Target, the acid stress chaperone HdeB from Hyphomicrobiales: MKKTLSVVLLAITCLSSLPVKAQQLDLSTVTCKDFVTSDKDTIGLIMMWLVGFYAAQDAKPIVDFDKMKENGGKLGEYCGKNPSHSLITAADDVLK

Starting design, a 77-residue minibinder: PKYSEEEVKRMLAKNMVKMGQLHRKLEDTPLTEEIIEEFREKFREMLEEVKDEPALREFMEQEEKAFFKLVEEKMRQ

The starting binder met the target mainly through helix 1. Binder L12, A13, M16 and V17 covered a hydrophobic helical patch of target L45, M48 and W49, while K14, V17 and K18 lay against the target's loop residue P61. Farther along, binder Q21 rested on target G52, H23 on W49 and F53, and R24 on F53. Q21 and R24 also hydrogen-bonded to the target backbone at A59 and F53, respectively.

All structures and binding outcomes here were computed, not measured. Each mutant was compared with the reference, the best design up to that point.

E27F+Q62W+A66F came out far behind the starting design in the prediction. Binder E27 had only grazed target F53 and A66 had grazed target Q24, while Q62 had no stable partner. The added aromatic bulk may have been hard to accommodate, but the mutant could not be placed reliably, so the cause remained uncertain.

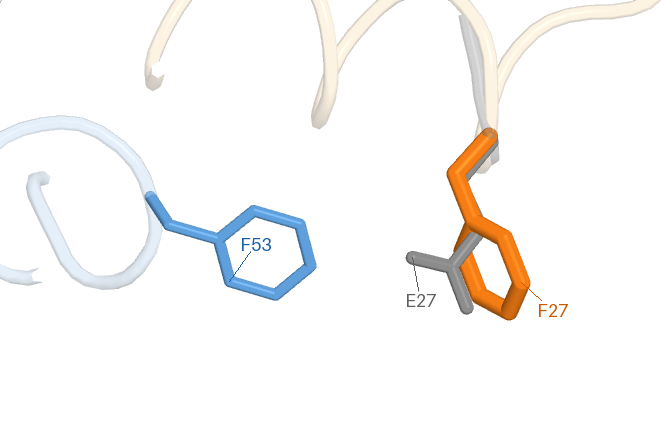
E27F near target F53, overlaid on the reference pose, with the old side chain gray, the new one orange and target residues blue. Each close-up shows one of several predicted models, with close polar atoms joined by dashes; some don't hold up in repeat predictions, and the text doesn't count them.

A13D+Q21S+E53R underperformed severely in silico and yielded no dependable pose. Binder A13 had rested on target M48, and Q21 had reached target G52 and the A59 backbone; binder E53 lay in a loop away from contact. A short carboxylate beside methionine, or a serine unable to span the same distance, could each have contributed.

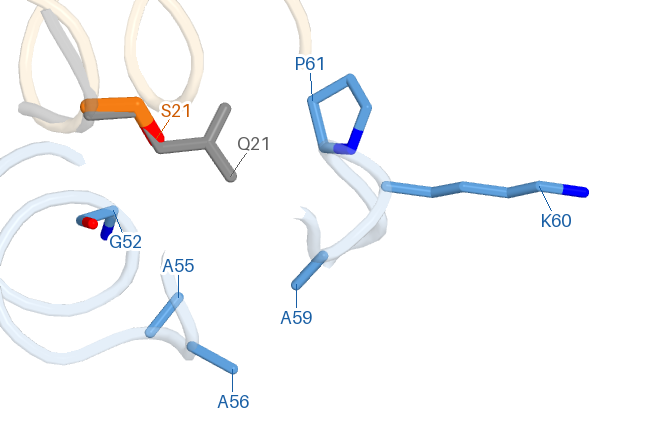
Q21S overlaid on the reference pose, near target G52, A59 and P61.

P1G+M19F+D28S left predicted binding about unchanged. Binder position 1 stayed out of contact, F19 skimmed target W49 as methionine had, and S28 just reached target Q57. The hydrogen bond from binder R24 to the target F53 backbone disappeared, suggesting that it was dispensable.

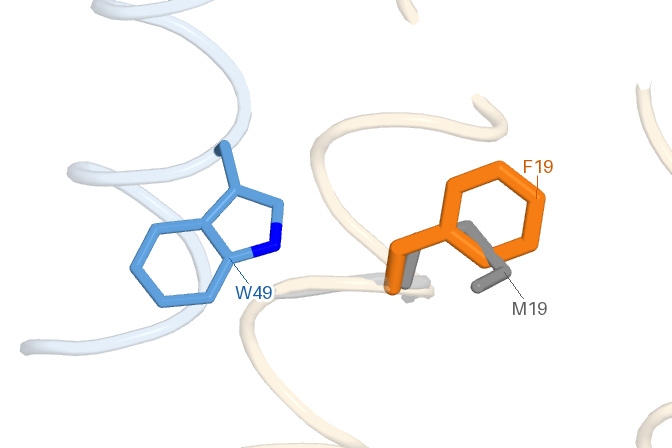
M19F beside target W49.

E27D+F59L was computed to be neutral. The shorter acid at binder position 27 remained marginal to target F53. In helix 3, L59 settled against target L9 and A11, where phenylalanine had made no lasting contact, but this hydrophobic packing brought no net gain.

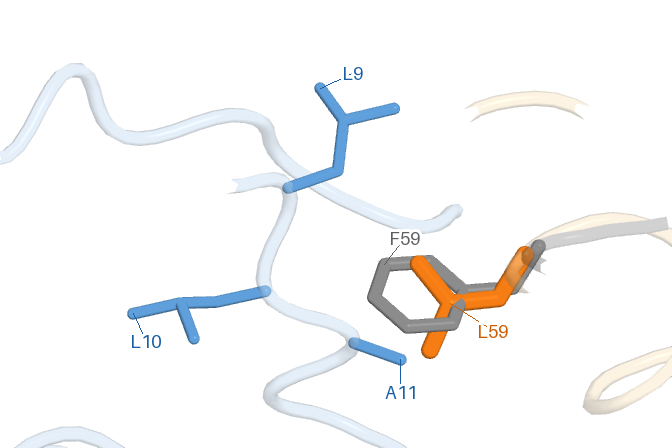
F59L near target L9, L10 and A11, with the old binder overlaid on the new pose.

G20K+E63P was predicted to destabilize the complex greatly, and no reliable pose emerged. Binder G20 had lightly touched target W49, G52 and F53, where a lysine might find little room. Binder E63 had no regular partner, but proline there could have disrupted helix 3.

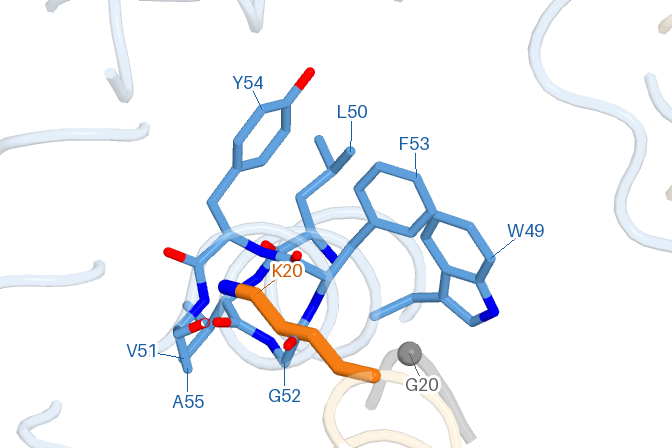
G20K overlaid on the reference pose, facing target W49 through A55.

K18W+A55D performed on a par with the reference in silico. Tryptophan at binder position 18 lay against target P61 as lysine had, consistent with both offering nonpolar surface to the proline ring. Binder position 55 only brushed target I12, before and after.

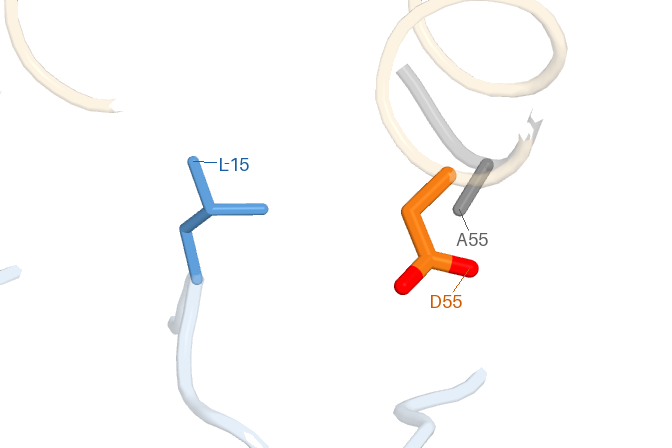
A55D near target L15, with the old binder overlaid on the new pose.

A13E+E27Y came out level in the prediction. Binder E13 kept alanine's contact with target M48, and Y27 packed more fully on target F53 than glutamate had, although the pose shifted. Thus neither an acid at 13 nor an aromatic ring at 27 was prohibitive in itself.

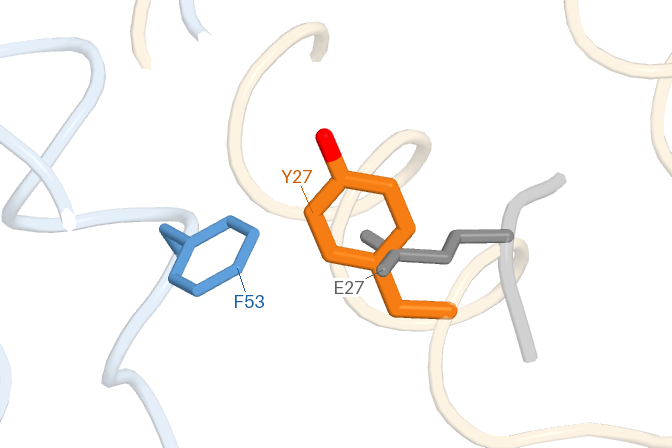
E27Y beside target F53.

L12I+E53I+A66E was a better predicted binder and became the reference. Binder position 12 moved its packing from target L45 to C14, and I53 remained outside the interface. Where alanine had scarcely reached target Q24, the longer E66 formed a hydrogen bond, plausibly securing helix 3, though no substitution was tested alone. Binder R24 again lost its hydrogen bond to the target backbone.

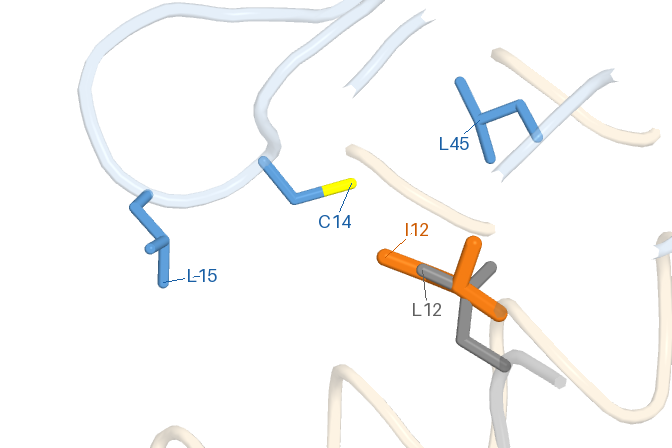
L12I with target C14, L15 and L45.

A13L+R24L+E73I was computed to be strongly unfavorable, with no trustworthy placement. Binder A13 had fitted against target M48 and V63, where a branched side chain might crowd. Replacing binder R24 removed a positive charge near target K96 but also altered a side chain that packed on target F53. Binder E73 had made no persistent contact.

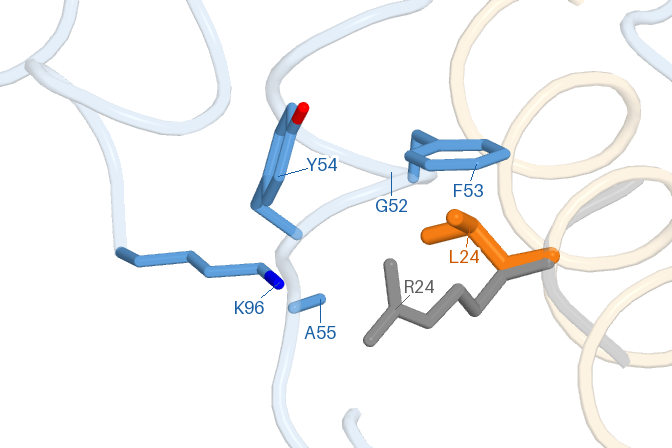
R24L overlaid on the reference pose, with target G52 through A55 and K96.

V17I+Q21M outperformed the reference in silico and was carried forward. Isoleucine at binder position 17 kept valine's contacts with target M48, V51 and P61 and extended to V63. M21 gave up glutamine's backbone hydrogen bond and packed on target G52, A59 and P61. Together they appeared to fill the nonpolar space between the target's helix and loop more completely. Elsewhere, binder R10 gained packing on target F65, and E27 formed a salt bridge with target K3.

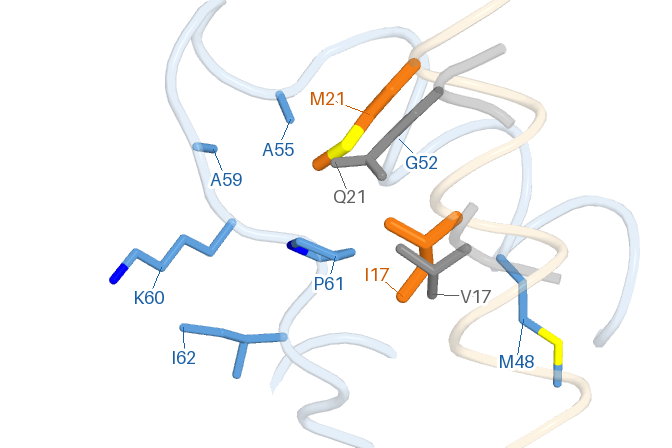
V17I and Q21M with target M48, G52, A59 and P61.

I17N+K18I+Q62R was a much poorer predicted binder, and its pose shifted. Binder N17 retained target M48 and hydrogen-bonded to its backbone, but lost V51, P61 and V63. Binder I18 no longer reached target P61, and position 62 moved from target V8 to A22. Binder R10 and A13 also left target F65, and A13 left V63. The new polar bond and added packing of binder A55 on target V20 apparently could not replace this hydrophobic coverage.

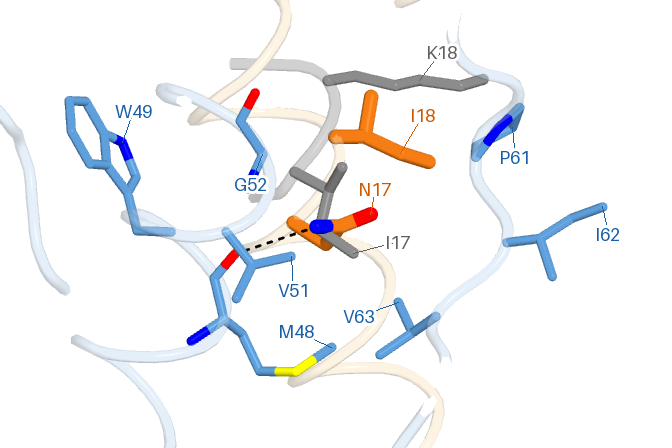
I17N and K18I with target M48, V51, P61 and V63.

R10Q+E63M came out well behind in the prediction, again with a displaced pose. Binder Q10 hardly reached target F65, on which the longer arginine had lain, and M63 lost glutamate's contact with target S6. The salt bridge from binder E27 to target K3 and the packing of E66 on target Q24 also went, although binder H23 gained a hydrogen bond to target W49. Contacts outside the central patch therefore seemed to matter too.

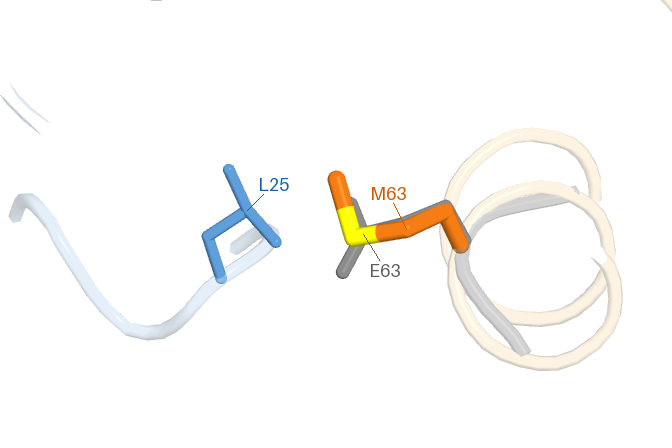
E63M near target L25, with the old binder overlaid on the new pose.

A13I+L56T+E66A was predicted to destabilize the complex markedly. Binder I13 kept target M48 and F65 but lost V63, and nearby R10 and I17 lost target F65 and V51, respectively, as if the branched side chain held the helix away. Binder T56 lost a faint contact with target L10. Alanine at binder position 66 removed the hydrogen bond to target Q24 and the packing on S6, so either helix could have been responsible.

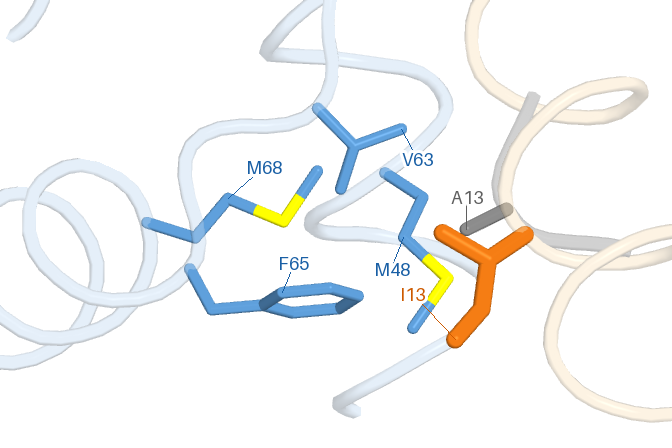
A13I with target M48, V63, F65 and M68.

V8F+K14F+I17T underperformed by a wide margin in silico. Binder F8 found new packing on target C14 and L15, and F14 kept lysine's contact with target P61. T17, like asparagine earlier, hydrogen-bonded to the target M48 backbone while losing V51 and P61. Binder R10 and A13 again withdrew from target F65, a recurring pattern that suggested position 17 needed a nonpolar side chain.

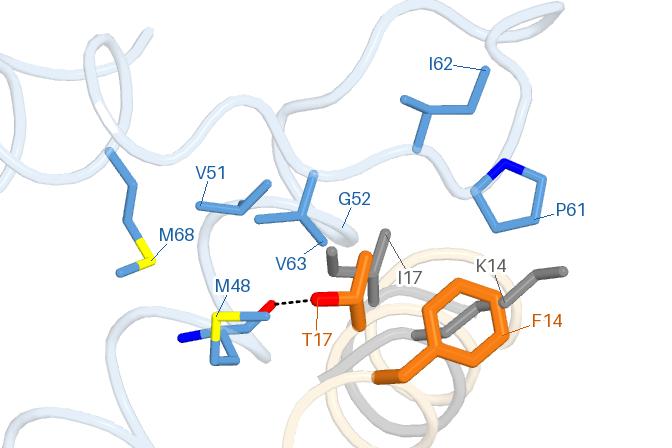
I17T and K14F with target M48, V51, P61 and V63.

M21Q+H23V was computed to be highly unfavorable. Binder Q21 recovered its hydrogen bond to the target A59 backbone but lost methionine's packing on A59 and P61. V23 still touched target W49 and F53, though without histidine's ring. Despite some new contacts elsewhere, binder A13 lost target V63 and E66 lost its packing on target Q24. The result fitted a preference for methionine at 21, but H23V may have shared the cost.

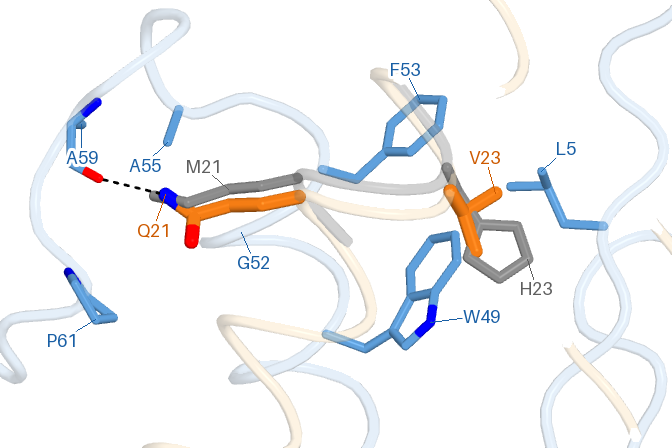
M21Q and H23V with target W49, G52, F53, A59 and P61.

A13I+M16W+Q62S fell far behind in the prediction and could not be positioned with confidence. Binder A13 had nestled against target M48, V63 and F65, and flexible M16 had spanned target L45, M48 and W49. Enlarging both may have overfilled the interface, while serine at binder position 62 may have fallen short of target V8, which glutamine had touched.

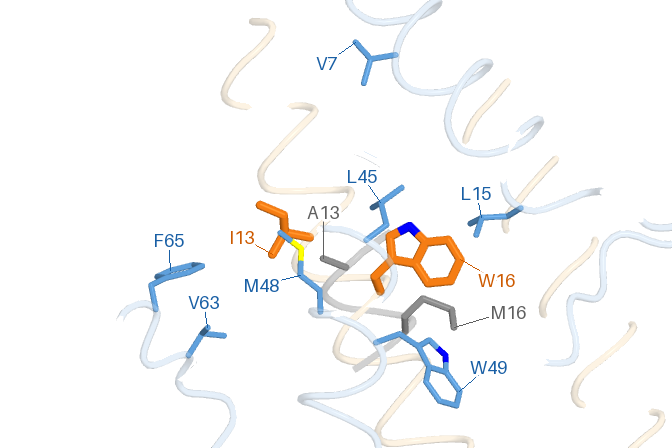
M16W and A13I overlaid on the reference pose, with target L45, M48, W49, V63 and F65.

R10E+I17V+K65E was a poorer predicted binder. Binder E10 lost target F65, and V17 kept target M48, V51 and P61 but fell short of V63. Binder position 65 stayed out of contact. The decline was milder than in the mutants with a polar residue at 17, consistent with valine preserving most of the packing.

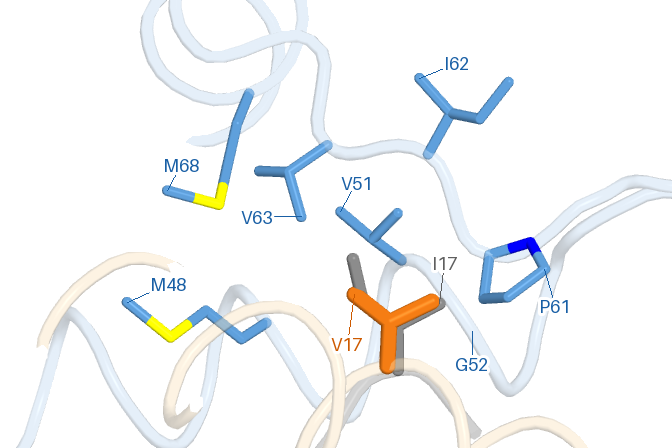
I17V with target M48, V51, P61 and V63.

L56Q+Q62E+L70A underperformed badly in silico. Binder position 56 remained peripheral, E62 moved from target V8 to L9 and L10, and A70 lost leucine's contact with target T4. Binder E63 gained a hydrogen bond to the target L9 backbone and I12 reached target L15, but E66 stopped packing on target Q24. These changes suggested that helix 3 fitted less well along the target's N-terminal segment.

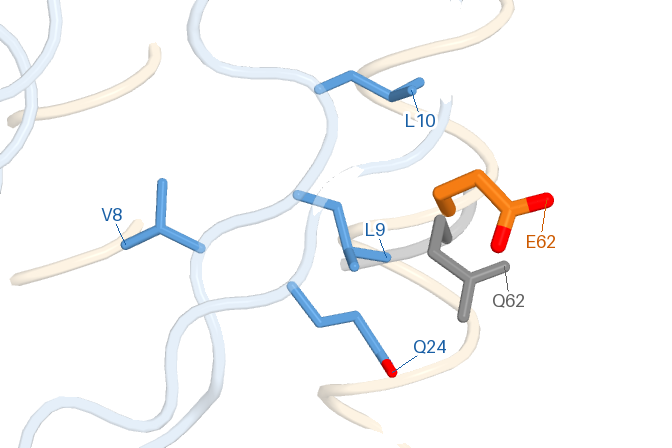
Q62E with target V8, L9, L10 and Q24.

K14I+R24Y+A55L was predicted to destabilize the complex severely and gave no credible pose. Binder K14 and R24 had packed on target P61 and F53, respectively, while binder A55 had only grazed target L10. Long, flexible side chains may have suited the first two sites, but the contacts did not establish a cause.

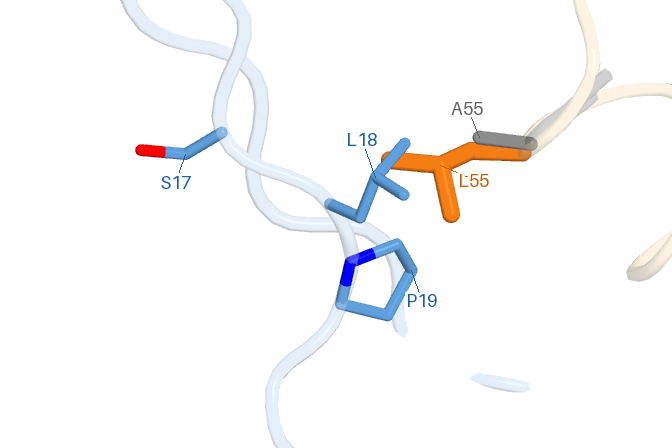
A55L overlaid on the reference pose, near target S17, L18 and P19.

The best design carried L12I+V17I+Q21M+E53I+A66E. It came out far ahead of the start in the prediction and had a confidently modelled interface.

Final sequence: PKYSEEEVKRMIAKNMIKMGMLHRKLEDTPLTEEIIEEFREKFREMLEEVKDIPALREFMEQEEKEFFKLVEEKMRQ

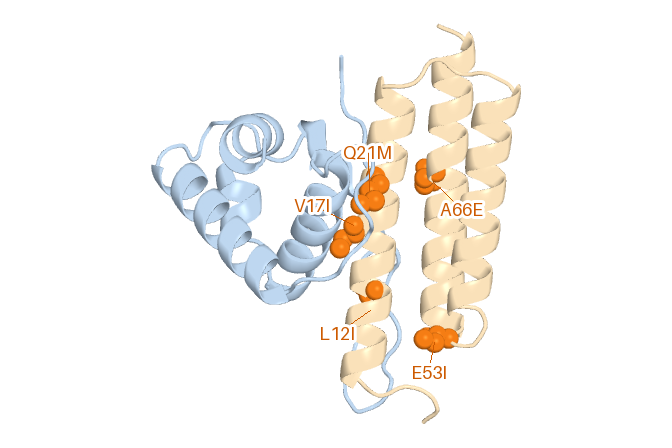
The final complex, with the target pale blue, the binder pale orange and side chains that differ from the start shown as orange spheres.

Overall, the predictions favored close nonpolar packing by binder helix 1. Isoleucine at 17 covered target M48, V51, P61 and V63, methionine at 21 covered G52, A59 and P61, and methionine at 16 spanned L45, M48 and W49. Alanine suited position 13 beside target M48, V63 and F65, although glutamate was tolerated in a shifted pose. Around this core, the favored design placed long side chains on target rings, with R10 on F65, K14 and K18 on P61, and R24 on F53. Binder H23 lay against target W49 and F53, and E27 paired with target K3.

On binder helix 3, the predictions favored glutamate at 66 for hydrogen bonding to target Q24, supported by F59, Q62, E63 and L70 along target L10, V8, S6 and T4. They argued against polar residues at 17, leucine or isoleucine at 13, added bulk at 16 or 20, proline within helix 3, and trading hydrophobic coverage for a backbone hydrogen bond. Because every mutant combined substitutions, these position-level preferences remained inferences.